# Reshaping a minibinder for a CBS domain-containing protein

The target is a CBS domain-containing protein from Pseudomonadota.

Target sequence: MKKMPVLKTAMTPFPYSVSLDASFDEASELMGHHNVRHLPVTRDRQVVGVITDRDLVSAMHVRSQSDDTGSLSVSDLYMADPYVVSIDEPLGNVLLTMAERHIGSAIVTRAGKLVGMFTTVDACRSFGEYLREHFPQPTDDVVA

Starting binder: ELDIEILKTFKRDGEDRAVAELDDKLYLYDKDGNLVDAQDYDADKLTDKEDRAIAKAVKKVFQ

The predicted pose of the binder on its target:
């Protein structure tokens, strides 16, 4: 029987997350320190959105046009309508939805609790590993 | 009898991690068998027996 890739093994488990009330600088430091480009945004232990490195870049452009460098928070910058899926959602459905809707990441939940994040990088990694395992490339093909 | 599955291992910040599943909940362990994170804030509700069983399974995977 072929072993199908599934979301719970393909995802980034237990992702670093950031509070809705956290500052811009806290989110930026977390992304840089852990080399991540997407952070689930939480409030009261619930996922309420996603913030990305692109959101931070956009905020920097707005910030440079203002004399007030007052603290920005995650709540000023985040995407409040994240793509959320159950850990049991078929991976094929997640992949096709992400492709069709141009979505860069999915929040993965079990019983309403954040358990993972599935990004396009995770998708590439999972597919690449699957191909290498099941369809190994011949060593350099020297045609005589 | 405890139904423990080690779903995957990976590196995070240069350190080995393992994801374990027990009773439809996910737990994150380090290679030394220490609980690092849990799906539910009630992670401290793992009994000593459950924690030791998961830790044993995790250490075995990394040997």
């Amino acid at each position: 029987m072929k072993k199908m890739p599934v979301l719970k093994t393909a995802m980034t488990p237990f992702p670093y997350s950031v509070s809705l009330d956290a500052s811009f600088d806290e989110a930026s430091e977390l992304m840089g320190h852990h080399n991540v480009r997407h952070l689930p945004v939480t409030r009261d232990r619930q996922v309420v959105g996603v913030i990305t490195d692109r959101d931070l870049v956009s905020a920097m452009h707005v910030r440079s046009q203002s004399d007030d460098t007052g603290s920005l928070s995650v709540s000023d910058l985040y995407m409040a309508d994240p793509y959320v899926v159950s850990i049991d959602e078929p991976l094929g459905n997640v992949l096709l939805t992400m492709a069709e809707r141009h979505i860069g990441s999915a929040i993965v939940t079990r019983a309403g609790k954040l358990v993972g994040m599935f990004t396009t990088v995770d998708a590439c990694r999972s597919f690449g590993e699957y191909l290498r395992e099941h369809f190994p490339q011949p060593t350099d093909d020297v045609v005589a | 009898e405890l139904d423990i599955e080690i779903l995957k291992t990976f590196k995070r910040d240069g350190e080995d991690r393992a994801v374990a599943e027990l009773d439809d909940k996910l737990y994150l362990y380090d290679k030394d068998g220490n609980l690092v994170d849990a799906q539910d804030y009630d992670a401290d509700k793992l009994t000593d027996k459950e924690d030791r069983a998961i830790a044993k399974a995790v250490k075995k995977v990394f040997q």

Nothing here has been measured: all structures and effects on binding are a model's predictions.

## The strands facing target Pro13 and Phe14

Design 1, F10Q + V19M + L28Y, underperforms in silico against the starting binder, the first incumbent. Binder Gln10 still rests on target Pro13, Met19 extends to target Lys8 and Met11, and Tyr28 touches Pro13 as well as Phe14. Binder Lys8 stops packing against target Thr9, but the contacts offer no clear explanation.

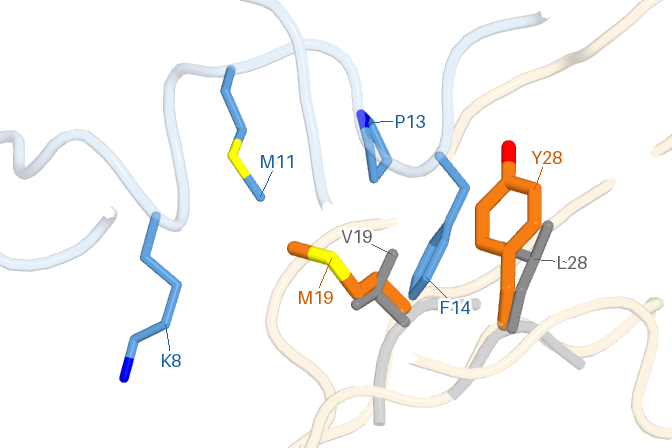
V19M and L28Y, with old side chains gray, new ones orange, and target Lys8, Met11, Pro13 and Phe14 blue. Each close-up shows one of several predicted models, with close polar atoms joined by dashes; the description keeps to bonds found in a majority of the models.

With D13V + V19M + L28Q, computed binding goes down sharply. Binder Asp13 hydrogen-bonds to target Tyr16 and His34, which a valine side chain cannot do, and neighboring Arg12 loses its bond to the target's Pro13 backbone. These losses probably matter, although polar Gln28 may also suit target Phe14 poorly.

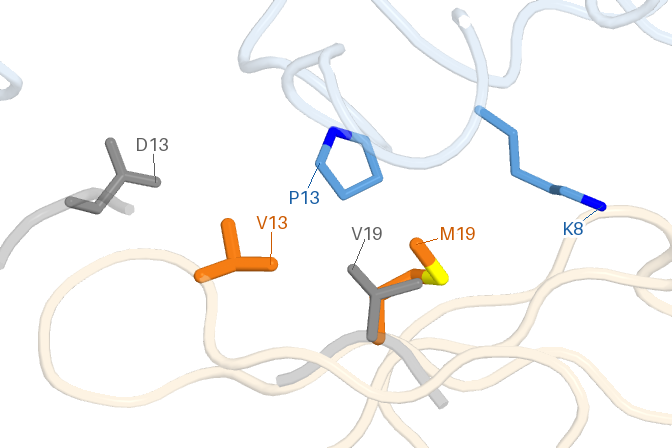
D13V and V19M near target Lys8 and Pro13, with the old binder laid onto the new pose.

Design 3 introduces E21Q + L28W + D37F, and the modelled interaction gets much weaker. The binder cannot be placed reliably. Neutral glutamine would forfeit Glu21's salt bridges to target Lys8 and Arg110, while the new aromatic rings might crowd target Phe14.

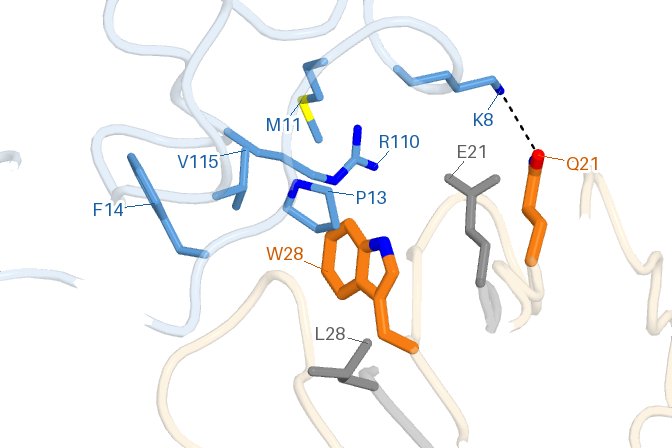
E21Q and L28W near target Lys8, Pro13, Phe14 and Arg110.

## The loop near target Arg110 and Lys113

D37A + Q39E + L46I sends computed binding up, making design 4 the incumbent. Binder Glu39 keeps glutamine's packing against target Arg110 and Val115, reaches Phe14, and adds a salt bridge to Arg110. That charge pairing is the likeliest contributor, though not isolated: binder Ala37 still touches target Phe14, and Ile46 has no lasting target contact.

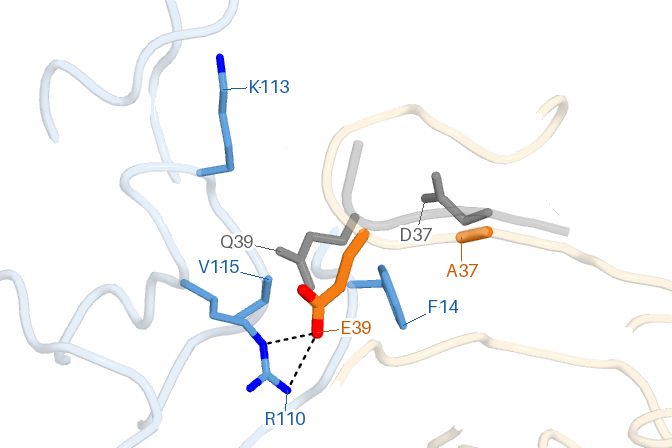
Q39E and D37A beside target Phe14, Arg110, Lys113 and Val115.

Design 5 adds V19S + V36L + Y41D and outperforms design 4 in silico, so these changes also carry forward. Binder position 41 trades packing on target Arg45 for a salt bridge to Lys113, plausibly a better match for this basic patch. Binder Ser19 retains contact with target Pro13, and Leu36 has no steady partner. Their separate contributions are unknown.

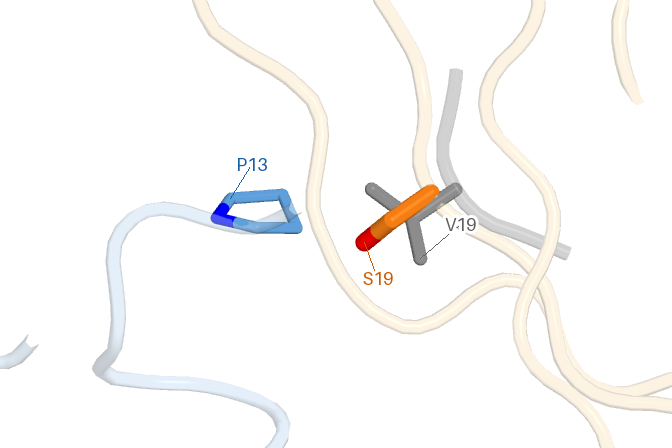
V19S beside target Pro13.

D40S + K49A + R52A leaves computed binding about level, and design 5 remains the incumbent. None of these binder positions steadily touches the target before or after, which may be why their charges are dispensable.

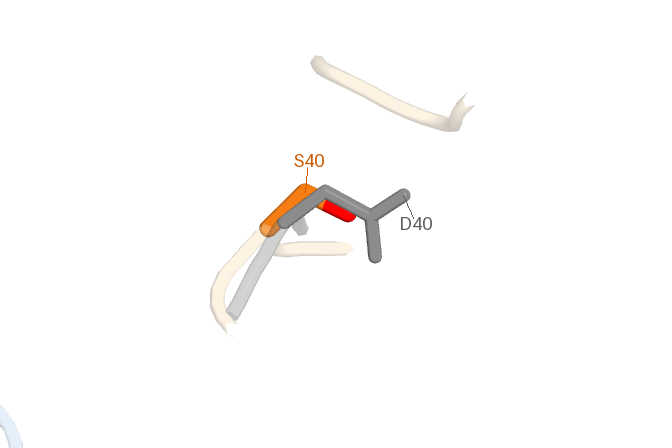
D40S, with no target residue close enough to draw.

## The first two strands and their surroundings

Under E5Q + E21R + L28F, the modelled interaction weakens greatly. Binder Arg21 puts a positive charge near target Lys8, where glutamate pairs with Lys8 and Arg110, so repulsion is a likely cause. Binder Gln5 also gives up a salt bridge to target Lys3, while Phe28 stays against target Phe14.

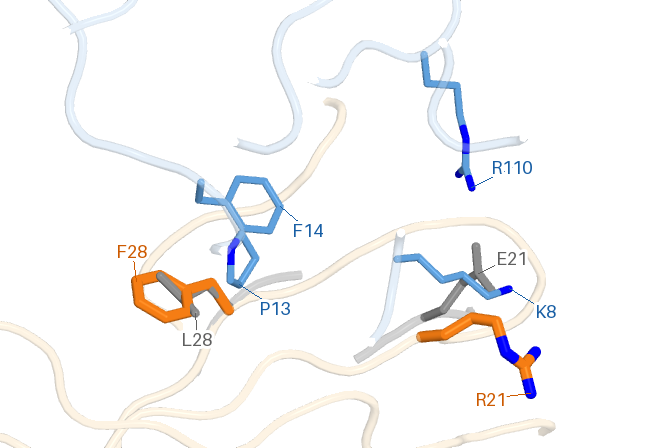
E21R and L28F near target Lys8, Pro13, Phe14 and Arg110.

Design 8, E1S + A38T + D51N, roughly matches the incumbent in silico and is set aside. Binder position 38 only grazes target Phe14 with either side chain, and the other two make no lasting contact. A new salt bridge from binder Asp41 to target Arg45 brings no evident benefit.

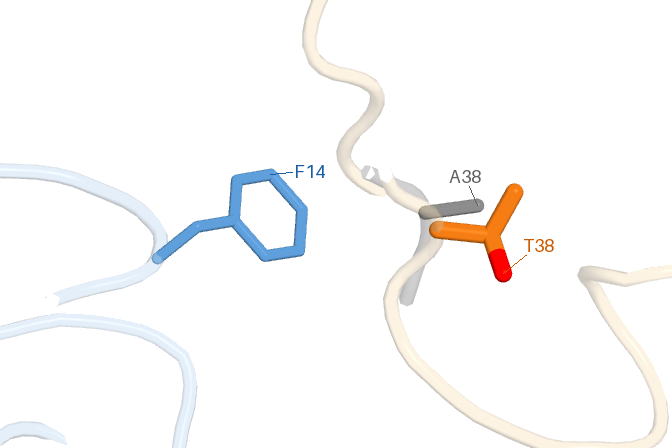
A38T beside target Phe14.

K8P + E21H + Y27F drives computed binding far down. Proline, which has no amide hydrogen to donate, loses the bond from binder Lys8 to the target's Met11 backbone. Binder His21 reaches target Lys8 and Arg110 with hydrogen bonds in place of salt bridges. Either loss could matter; binder position 27 merely brushes target Phe14 throughout.

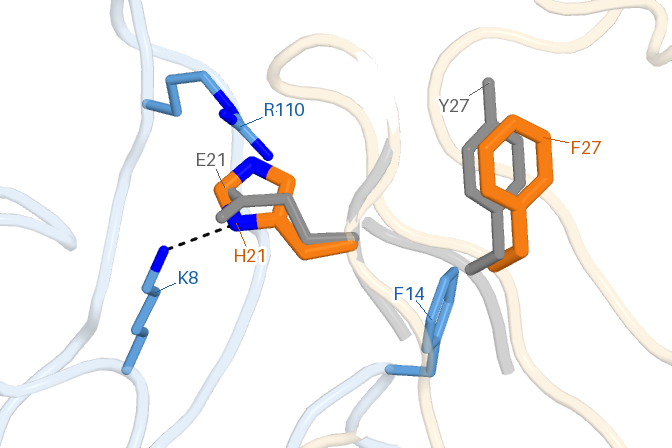
E21H and Y27F near target Lys8, Phe14 and Arg110.

Design 10 carries R12P + E21A + D24G and underperforms in silico. Binder Pro12 loses arginine's hydrogen bonds to the target backbone at Pro13 and Phe14, along with its packing on Tyr16, and Ala21 loses glutamate's salt bridges. Binder Gly24 seems less implicated, since its bond to target Arg110 uses the backbone and survives.

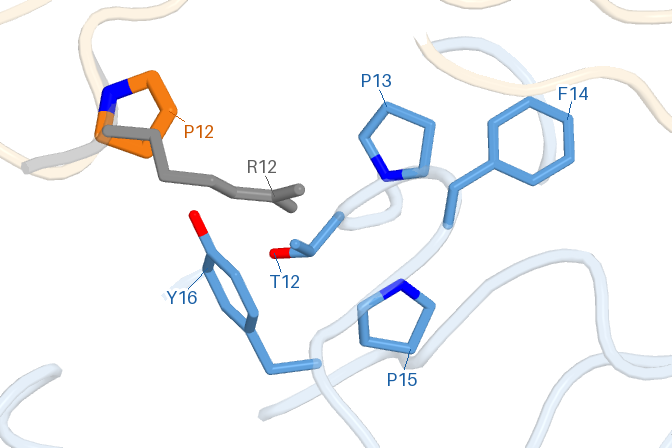
R12P alongside target Thr12 through Tyr16.

With E5V + E21S + D24Q, the modelled interaction becomes far weaker, and no dependable binding geometry emerges. Each change removes a negative charge from the binder, presumably leaving target Lys3, Lys8 and Arg110 less well complemented.

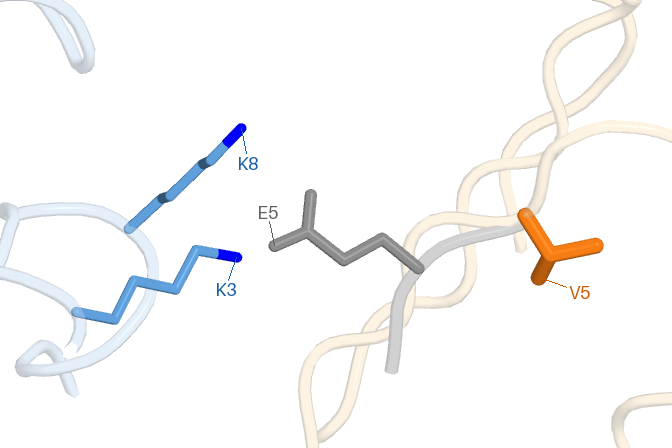
E5V near target Lys3 and Lys8, with the variant laid onto the incumbent's pose.

Design 12, F10A + R12K + L28N, underperforms heavily in silico. Its placement is uncertain, so only the old contacts offer clues. Alanine and asparagine supply less nonpolar surface for target Pro13 and Phe14, and lysine keeps binder Arg12's charge but may not reproduce its hydrogen bonds.

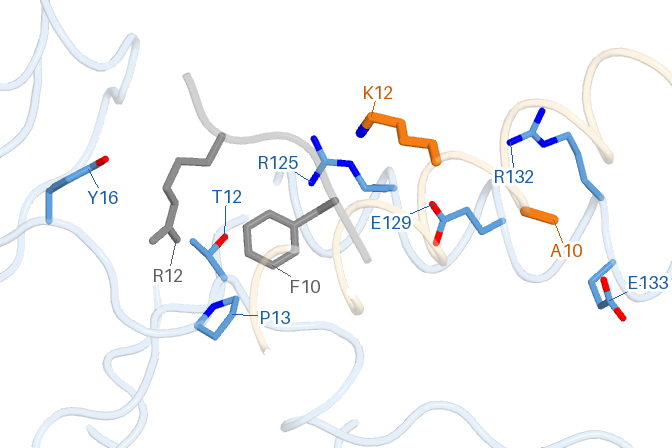
R12K and F10A near target Thr12, Pro13 and Tyr16, with the variant laid onto the incumbent's pose.

## Target Phe14, Val115 and the interface rim

Computed binding falls steeply with L28Y + E39F + D41E. Binder Phe39 packs broadly but cannot form a salt bridge to target Arg110, and Glu41, though still acidic, loses target Lys113, suggesting that reach matters alongside charge. Binder Tyr28 remains on target Phe14, while Leu26 slips off target Ile87 and Val115.

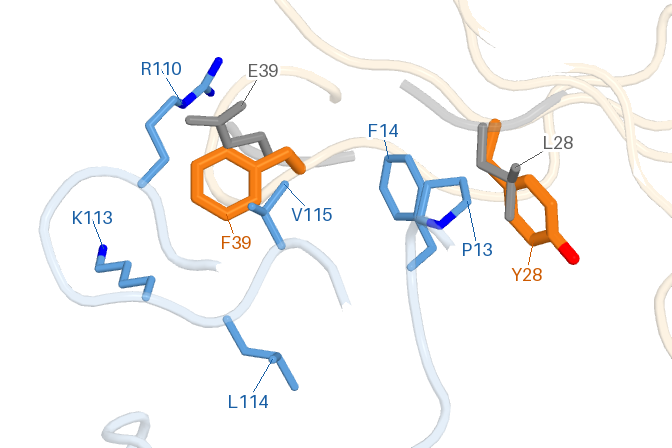
E39F and L28Y near target Phe14, Arg110, Lys113 and Val115.

Design 14 combines D13F + D24E + L26N, giving a much weaker modelled interaction. Binder Leu26 spans target Phe14, Ile87 and Val115, whereas polar asparagine retains only Phe14. Binder Phe13 touches target Tyr16 and His34 without aspartate's hydrogen bonds. Both losses plausibly contribute, while Glu24 preserves the backbone bond to target Arg110.

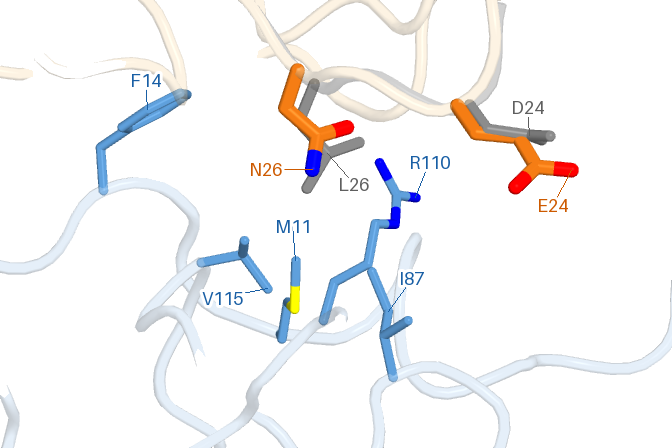
L26N and D24E near target Phe14, Ile87, Arg110 and Val115.

After I4V + E5T + K45D, computed binding is essentially unchanged, and the incumbent stays. Binder Thr5 drops the salt bridge to target Lys3, so that pairing appears expendable. Binder positions 4 and 45 have no steady target contact in either form.

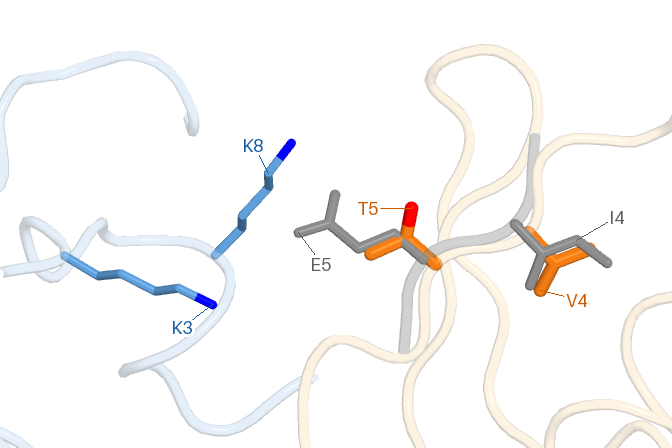
E5T and I4V near target Lys3 and Lys8.

Design 16, L7I + L28K + A38R, underperforms by a wide margin in silico. Binder Ile7 still lies against target Lys8 and Thr9, and Arg38 only skims target Phe14. Binder Lys28 keeps its packing on Phe14 and even bonds to its backbone. The contacts do not explain the drop, though a charge beside this ring may be costly to desolvate.

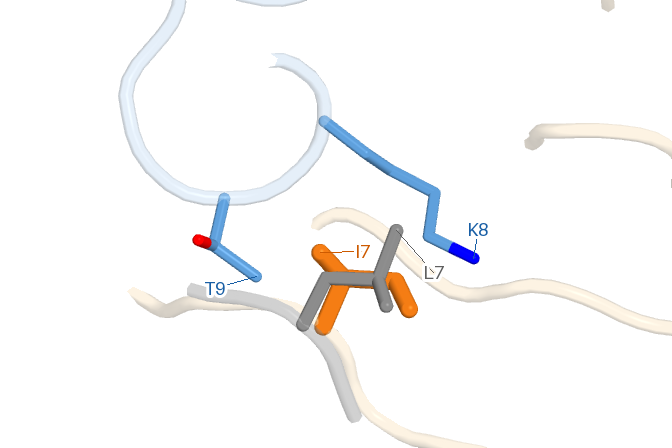
L7I beside target Lys8 and Thr9.

The modelled interaction holds about steady with E39D + A43F + R52A, which is not retained. The shorter binder Asp39 loses target Phe14 and Val115 but keeps the Arg110 salt bridge, suggesting that charge matters more than packing here. Binder positions 43 and 52 still lack lasting contacts.

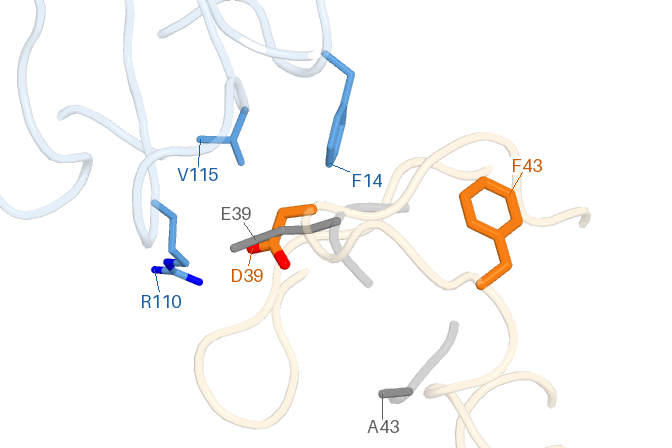
E39D and A43F with target Phe14, Arg110 and Val115.

Design 18, E1S + A37D + A43F, performs much like the incumbent in silico. Restored binder Asp37 touches target Phe14 as alanine does, and positions 1 and 43 remain unengaged. Binder Leu26 and Glu39 shed some packing without apparent cost. This suggests that D37A contributes little to design 4's gain.

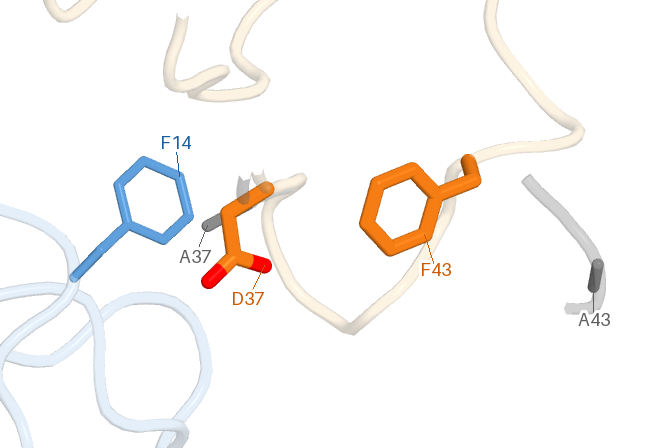
A37D and A43F with target Phe14.

## The interface as a whole

The overall best is design 5, which carries V19S + V36L + D37A + Q39E + Y41D + L46I and far outperforms the starting binder in silico.

Final binder: ELDIEILKTFKRDGEDRASAELDDKLYLYDKDGNLLAAEDDDADKITDKEDRAIAKAVKKVFQ

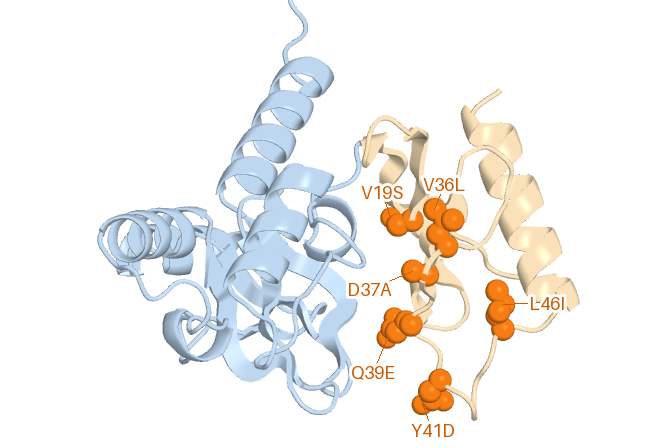
The final complex, with the target pale blue, the binder pale orange, and side chains that differ from the start as orange spheres.

The predictions favor acidic binder residues opposite the target's basic ones: Glu21 for Lys8 and Arg110, glutamate or aspartate at 39 for Arg110, and Asp41 for Lys113. They also favor a nonpolar center, with binder Phe10 on target Pro13, Leu28 on Phe14, and Leu26 across Phe14, Ile87 and Val115. Hydrogen bonds complete the interface, from binder Lys8 and Arg12 to the target backbone and from Asp13 to target Tyr16 and His34. Binder positions 5 and 37 appear more forgiving.

Because the changes come in groups, these preferences are inferences. Still, every design replacing binder Glu21 or Leu28 lowers computed binding. The predictions argue against removing the charge at 21, putting aromatic or polar residues at 28, making 26 polar or 13 nonpolar, and placing proline in the binder's first strand.